# Editing a nanobody against a putative Fis-like DNA-binding protein

The target was a putative Fis-like DNA-binding protein from bacteria.

Target sequence: MDTIELEPVKTNYNPNPAMSDPIQNQTLRECVHRALQNYFAQLEGHPPANVYEMVLAEIEVPLLQVVLKYTKGNQSKAAILLGLSRGTLRKKIKLYNIDQY

Starting nanobody, numbered sequentially along the chain: EVQLVESGGGLVQAGESLRLSCAASGSIFRIYEMGWYRQPPGKQREGVAAISSDGDLWYAESVKGRFAISKANAKNTVYLQMNSLRPEDTAVYYCKVVQSLKFYWGQGTQVTVSS

A model of the two together, with the target as the first chain:
């Protein structure tokens, strides 16, 4: 069975009724799973690279952005909310070059 | 969206060289891989070469030793040096970039190698 390729359900001409769940009802896990399935389906024989780092950045960047905005740039409060040490939070902010609130 | 602009294609004789380039622009956050695919006449598109953000290289077996991929990170540009070209290398060559679990493709540049 051809993946993706077959019933658009899972594709372009049915923009999310097959995702029967409106986007606002999908869990984060479901969104990530679908994005990865689409990514691997598009490799066309080419080996994937940096998948772990790429997926983590897609999640961590918006997480940090939203929490830092919520705490108005207060990194100590943000670290508590995230369950991270302040040092770890600072490293991730630098790693992703996150603009502060 | 990421936009890709390829250049450097053309018509050459077997044994000659060409260098392709591809510049990425637009909404660049972090490019995890850049590479080249080609579509020979009447055949399916196939991977040619790729370079990861860490500098790891991959080549299709048919081009190893003849083609070399490189990049200029400051310009978000990838290059494909194609040496010892053969008629079998005739194809439309497409640049590819990977960001955010998505593939972005250039419009393609024709390379024709006459015997």
């Amino acid at each position: 069975m051809d993946t993706i390729e077959l019933e658009p359900v899972k594709t372009n001409y049915n923009p999310n009724p097959a995702m029967s769940d409106p986007i606002q009802n999908q869990t984060l896990r479901e969104c990530v799973h679908r994005a990865l399935q689409n990514y691997f389906a598009q490799l066309e024989g080419h080996p994937p690279a940096n998948v772990y780092e790429m997926v983590l950045a897609e999640i961590e960047v918006p997480l940090l952005q939203v929490v830092l905005k919520y705490t108005k740039g207060n990194q100590s409060k943000a670290a508590i909310l995230l369950g991270l040490s302040r040092g770890t939070l600072r490293k991730k902010i630098k790693l992703y070059n996150i603009d502060q609130y | 969206e990421v936009q890709l602009v390829e250049s450097g294609g053309g018509l050459v004789q077997a044994g000659e060289s060409l260098r392709l380039s591809c510049a990425a622009s637009g909404s660049i956050f972090r490019i995890y891989e850049m590479g080249w695919y080609r579509q020979p006449p009447g055949k399916q598109r196939e991977g040619v070469a790729a370079i990861s953000s860490d500098g790891d290289l991959w080549y299709a077996e048919s081009v190893k030793g003849r083609f070399a991929i490189s990049k200029a990170n400051a310009k978000n540009t990838v290059y494909l040096q194609m040496n010892s070209l053969r008629p079998e290398d005739t194809a439309v060559y497409y640049c590819k970039v990977v960001q955010s679990l998505k593939f972005y493709w250039g419009q393609g540049t024709q390379v024709t190698v006459s015997s």

All structures and effects described here came from computation, not from experiment.

## 1. S100->D

The edit S100->D, in the nanobody's CDR3, was predicted to be deleterious. Serine had formed a hydrogen bond with target E58, whereas the aspartate mutant could not be placed on the target with confidence. Repulsion between two neighboring carboxylates is a plausible cause. The starting sequence remained the working design.

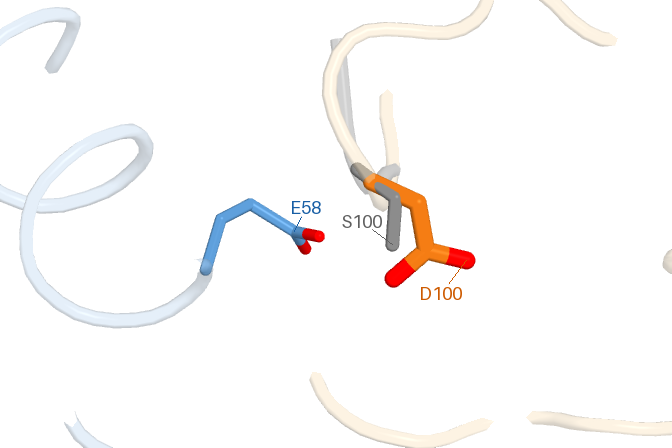
S100->D beside target E58, with the old side chain in gray, the new one in orange and the target in blue. Throughout, dashed lines are the polar contacts of just the one model drawn; some don't hold up in repeat predictions, and the text doesn't count them.

## 2. Y32->G

In CDR1, Y32->G was predicted to be neutral, and it was not kept. The tyrosine had rested against target E53 and M54, while glycine made no consistent contact. Nearby, binder F29 gained contact with target E58, and binder R30 with target A57. Either the ring contributed little, or these neighbors made up for its loss.

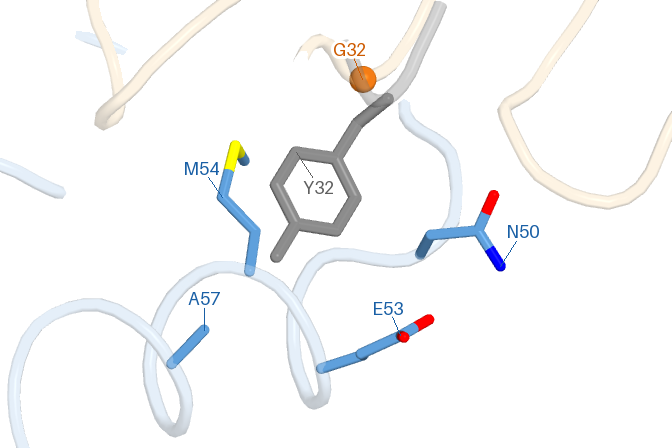
Y32->G with target N50, E53, M54 and A57.

## 3. Y32->N

At the same position, Y32->N was predicted to be beneficial and entered the working design. Asparagine gave up the contact with target E53, stayed against M54 and added a hydrogen bond to the target backbone at A49. Binder F29 and R30 also picked up target E58 and Y96, respectively. Since simply removing the ring had made no difference, the new hydrogen bond is a likely source of the gain.

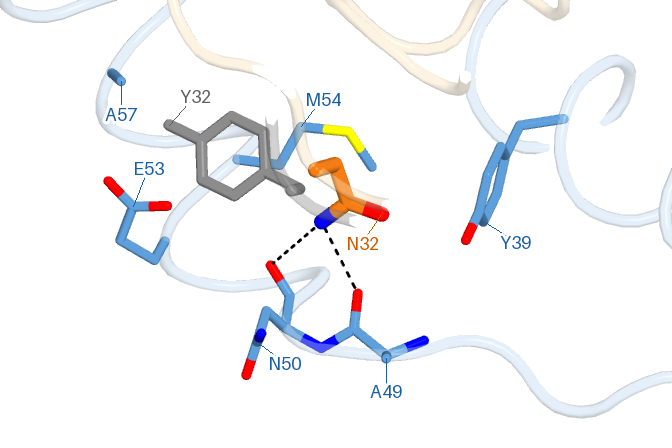
Y32->N among target Y39, A49, N50, E53, M54 and A57.

## 4. F103->H

The CDR3 edit F103->H had a beneficial predicted effect and was carried forward. Like phenylalanine, histidine lay against target Y39, Q42 and L43, but it also hydrogen-bonded to the backbone of Y39. In the binder's framework, W105 came into contact with target E44. A compact ring with polar nitrogens may suit this spot, where a target helix gives way to a loop.

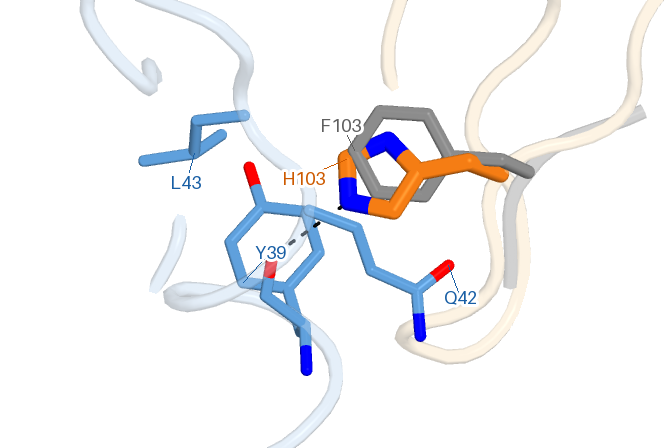
F103->H next to target Y39, Q42 and L43.

## 5. L101->G

Removing a CDR3 side chain with L101->G was predicted to be strongly deleterious. Leucine had nestled among target A35, L36, Y39, M54 and V55, a hydrophobic patch spanning two helices. The mutant gave no reliable model of the complex and was dropped. Glycine presumably left the patch uncovered, and it may also have loosened the loop.

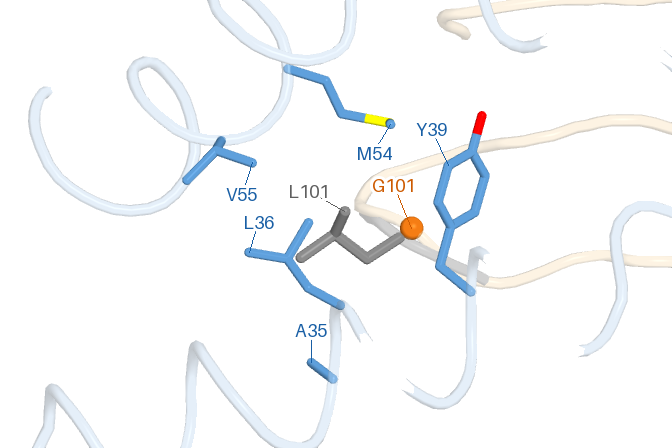
L101->G overlaid on the earlier design's pose, with target A35, L36, Y39, M54 and V55.

## 6. L101->Q

For L101->Q, the prediction was also strongly deleterious, so leucine stayed. In place of leucine's well-defined seat on the hydrophobic patch, there was again no trustworthy arrangement of the two proteins. Glutamine has roughly the bulk of leucine but ends in a polar amide that is costly to bury. This suggests that the site needs nonpolar character as well as volume.

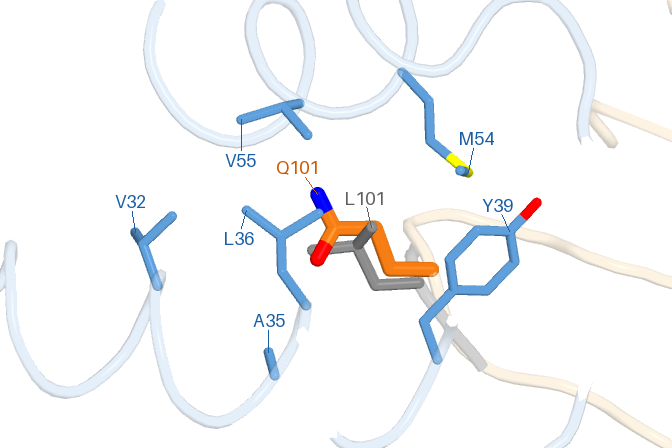
L101->Q overlaid on the earlier design's pose, with target V32, A35, L36, Y39, M54 and V55.

## 7. W58->F

W58->F, in CDR2, was predicted to be neutral and left the working design unchanged. Phenylalanine leaned on target H46 and P47 just as tryptophan had, and binder A50 gained contact with target H46. Aromatic faces pair well with histidine and proline rings, and the smaller aromatic appeared sufficient here.

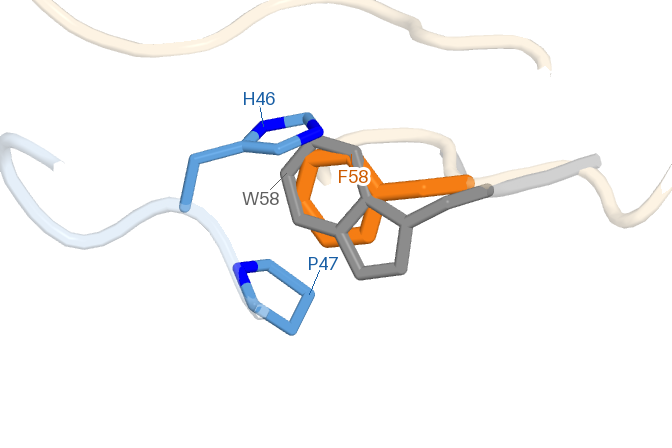
W58->F alongside target H46 and P47.

## 8. E33->Q

Swapping an acid for its amide in CDR1, E33->Q, was predicted to be beneficial. Glutamate had touched and hydrogen-bonded to target H46, whereas glutamine bonded to the target backbone at P47. Target H46 found other partners, forming hydrogen bonds with the backbone of binder W36 and A49 and resting against binder A50.

Unlike a carboxylate, an amide can donate a hydrogen bond to a backbone carbonyl. That switch may also have freed the target's histidine to settle against the nanobody. The edit joined Y32->N and F103->H in the working design.

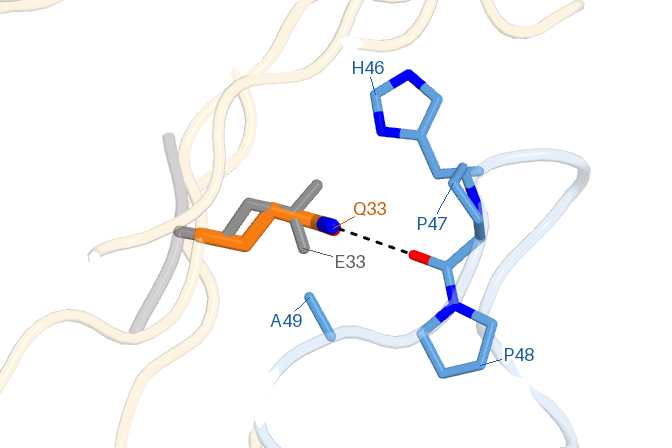
E33->Q with target H46, P47, P48 and A49.

## 9. S100->M

Back in CDR3, S100->M was predicted to be deleterious and was discarded. Methionine still touched target E58 but lacked serine's hydrogen bond to it. The salt bridge between binder R30 and target E53 also disappeared, as did the contact between binder L101 and target A35. A long nonpolar chain seems a poor substitute for a small hydroxyl donor beside this glutamate.

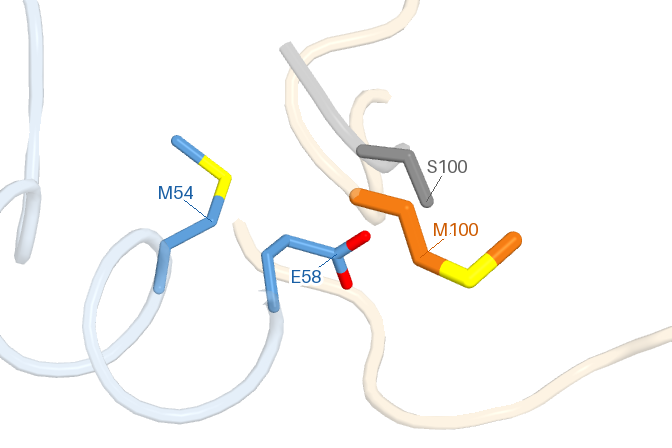
S100->M near target M54 and E58.

## 10. W58->F

W58->F, this time in a binder carrying Q33, was again predicted to be neutral. Both rings covered target H46 and P47, and no other contacts changed. The tolerance for phenylalanine thus survived the rearrangement around target H46. The working design kept its tryptophan.

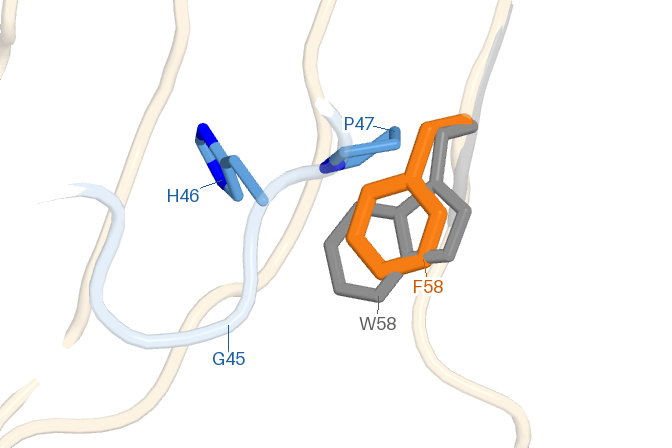
W58->F with target G45, H46 and P47.

## 11. H103->F

The CDR3 reversion H103->F had a deleterious predicted effect, and histidine was retained. Phenylalanine preserved the contacts with target Y39, Q42 and L43 but could not bond to the Y39 backbone. Binder W105 lost target E44, and target H46 traded a hydrogen bond with the backbone of binder A49 for one with binder K96. This mirrored mutant 4, supporting the preference for histidine in a second background.

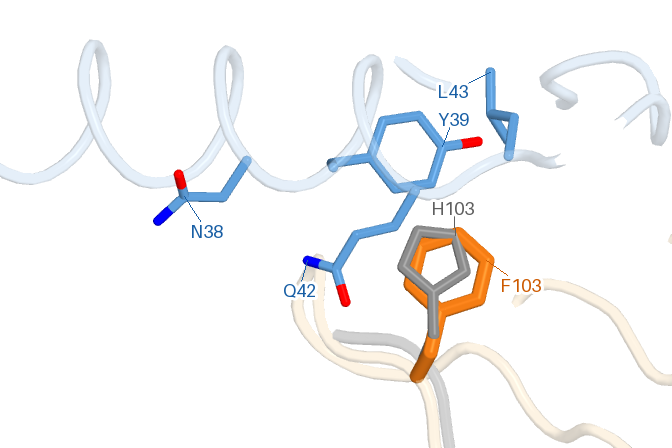
H103->F beside target N38, Y39, Q42 and L43.

## 12. V98->I

Adding one carbon in CDR3 with V98->I was predicted to be neutral, and the edit was not adopted. Valine had touched target Y39 and M54, while isoleucine touched only Y39. Meanwhile, binder K96 gained a hydrogen bond to the target backbone at Q42. The loss and the gain may have roughly canceled.

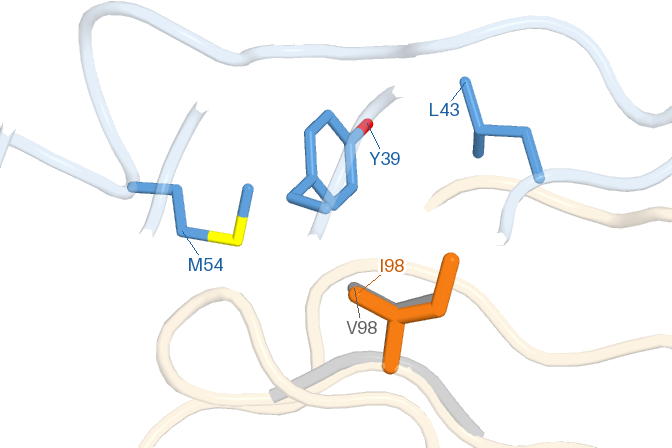
V98->I with target Y39, L43 and M54.

## 13. H103->Y

H103->Y was predicted to be strongly deleterious and was rejected. The residue's own contacts do not explain this, since tyrosine matched histidine in touching target Y39, Q42 and L43 and bonding to the Y39 backbone. The losses lay in the framework, where binder Y37 no longer hydrogen-bonded to target H46 and binder W105 parted from target E44. The longer side chain may have nudged that target loop out of position.

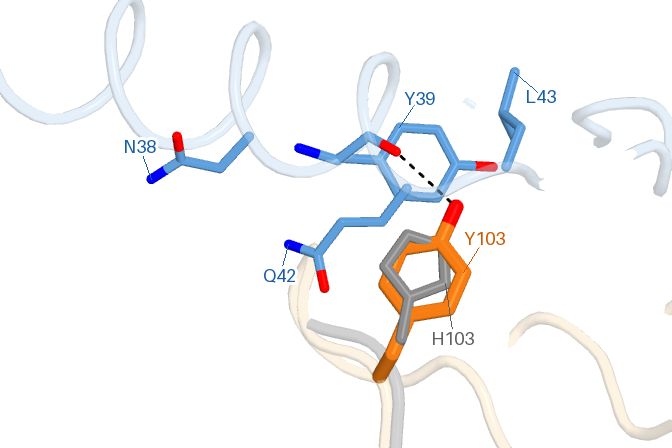
H103->Y next to target N38, Y39, Q42 and L43.

## 14. W58->L

With W58->L in CDR2, the predicted effect was deleterious, so tryptophan remained. Leucine still reached target H46 and P47, although one of that histidine's hydrogen bonds moved from the backbone of binder W36 to that of binder V48. Given that phenylalanine had been tolerated, a flat aromatic face probably matters more here than hydrophobicity alone.

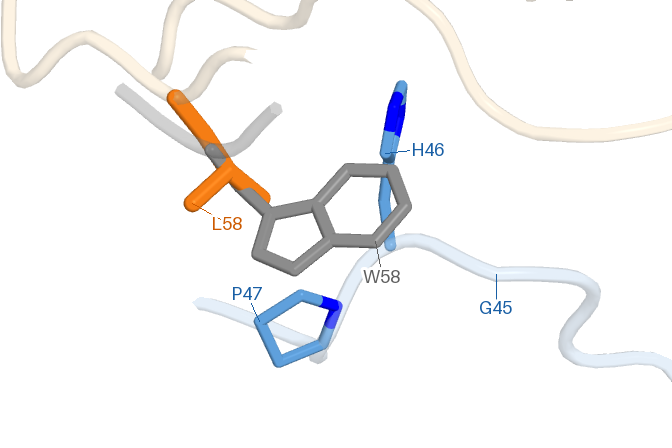
W58->L alongside target G45, H46 and P47.

## 15. S100->I

The CDR3 mutant S100->I was predicted to be strongly deleterious and was set aside. Like methionine, isoleucine touched target E58 without hydrogen-bonding to it. Binder F29 also lost target A57, binder N32 lost its bond to the backbone of target A49, and binder D54 ended up near the like-charged target E53. A bulky branch so close to the backbone may have shifted the nanobody enough to disturb the other CDRs.

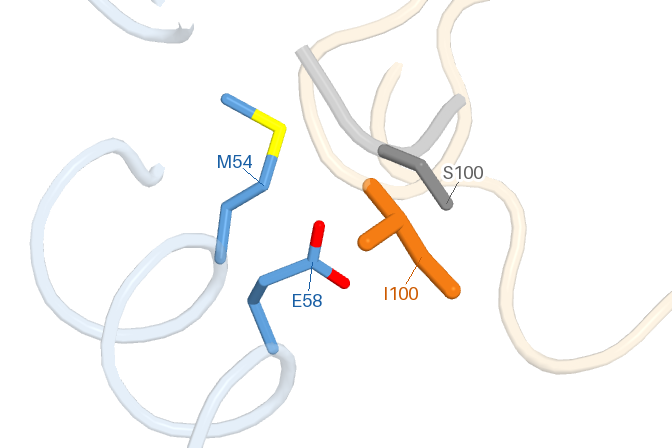
S100->I near target M54 and E58.

## 16. W58->N

Placing a small amide in CDR2 through W58->N was predicted to be deleterious, and the working design stood. Asparagine kept tryptophan's contact with target P47 but not with H46, which gained a hydrogen bond to the backbone of binder V48. As with leucine, the missing aromatic surface is the likely explanation.

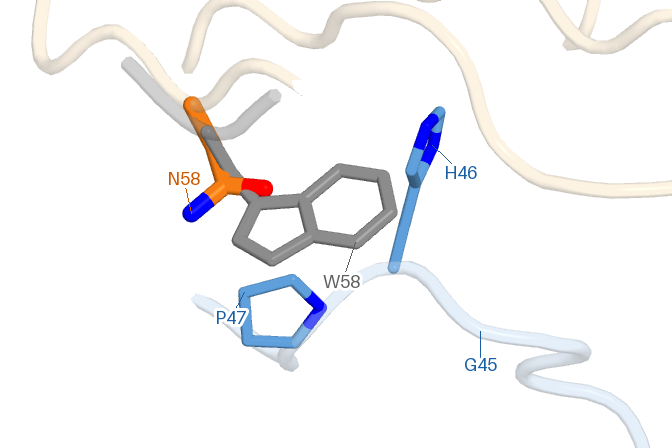
W58->N with target G45, H46 and P47.

## 17. L101->M

The prediction for L101->M in CDR3 was neutral, and leucine was kept. Methionine held on to target A35, L36, M54 and V55 while exchanging Y39 for E58, and binder V98 lost contact with target M54. Set against glycine and glutamine, this result suggests that the patch needs a sizable nonpolar side chain but allows some freedom in its shape.

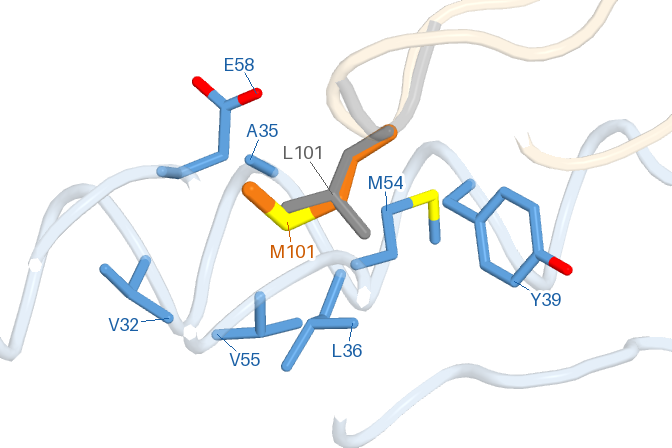
L101->M among target V32, A35, L36, Y39, M54, V55 and E58.

## 18. Q33->R

In CDR1, Q33->R was predicted to be deleterious, leaving glutamine in place. Arginine preserved the hydrogen bond to the backbone of target P47 and added packing against target P47 and A49, so the contacts do not account for the result. One possibility is that this site disfavors charge, since glutamine fared better than both glutamate and arginine.

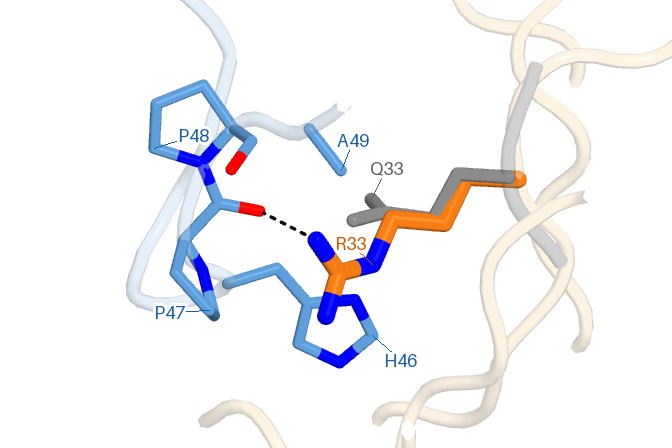
Q33->R with target H46, P47, P48 and A49.

## The final design

The best design carried Y32->N/E33->Q/F103->H, a combination predicted to be strongly beneficial relative to the start, and its interface was modeled with confidence.

Final sequence: EVQLVESGGGLVQAGESLRLSCAASGSIFRINQMGWYRQPPGKQREGVAAISSDGDLWYAESVKGRFAISKANAKNTVYLQMNSLRPEDTAVYYCKVVQSLKHYWGQGTQVTVSS

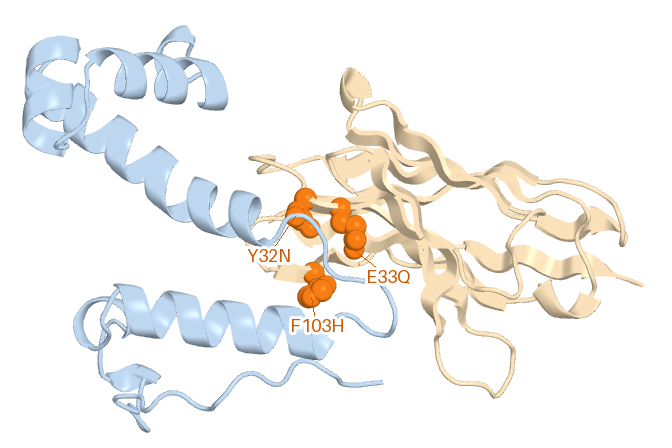
The final complex, with the target in pale blue, the binder in pale orange and the side chains of Y32->N/E33->Q/F103->H as orange spheres.

## What this target wants from a binder

The predictions favor a hydrophobic anchor at binder position 101, either leucine or methionine, seated on target A35, L36, M54 and V55. Beside it, they favor serine at 100, a small hydrogen-bond donor for target E58, and accept valine or isoleucine at 98. Binder position 58 does best with an aromatic ring, tryptophan or phenylalanine, over target H46 and P47.

Around these, the predictions favor modestly sized polar side chains that reach the target's backbone: asparagine at 32 for target A49, glutamine at 33 for target P47 and histidine at 103 for target Y39. The final model also paired binder Y37 with target H46, binder R45 with target E44, and binder S53 and D54 with target N50, though no edit tested those positions.

The binder residues to avoid, by these predictions, are glycine or glutamine at 101, an acid or a bulky nonpolar side chain at 100, leucine or asparagine at 58, a charged residue at 33 and a ring larger than histidine's at 103. Tyrosine at 103 and arginine at 33 both kept the backbone hydrogen bond and still fared worse, so the predictions appear to favor that bond only when the side chain making it also suits the site in size and charge.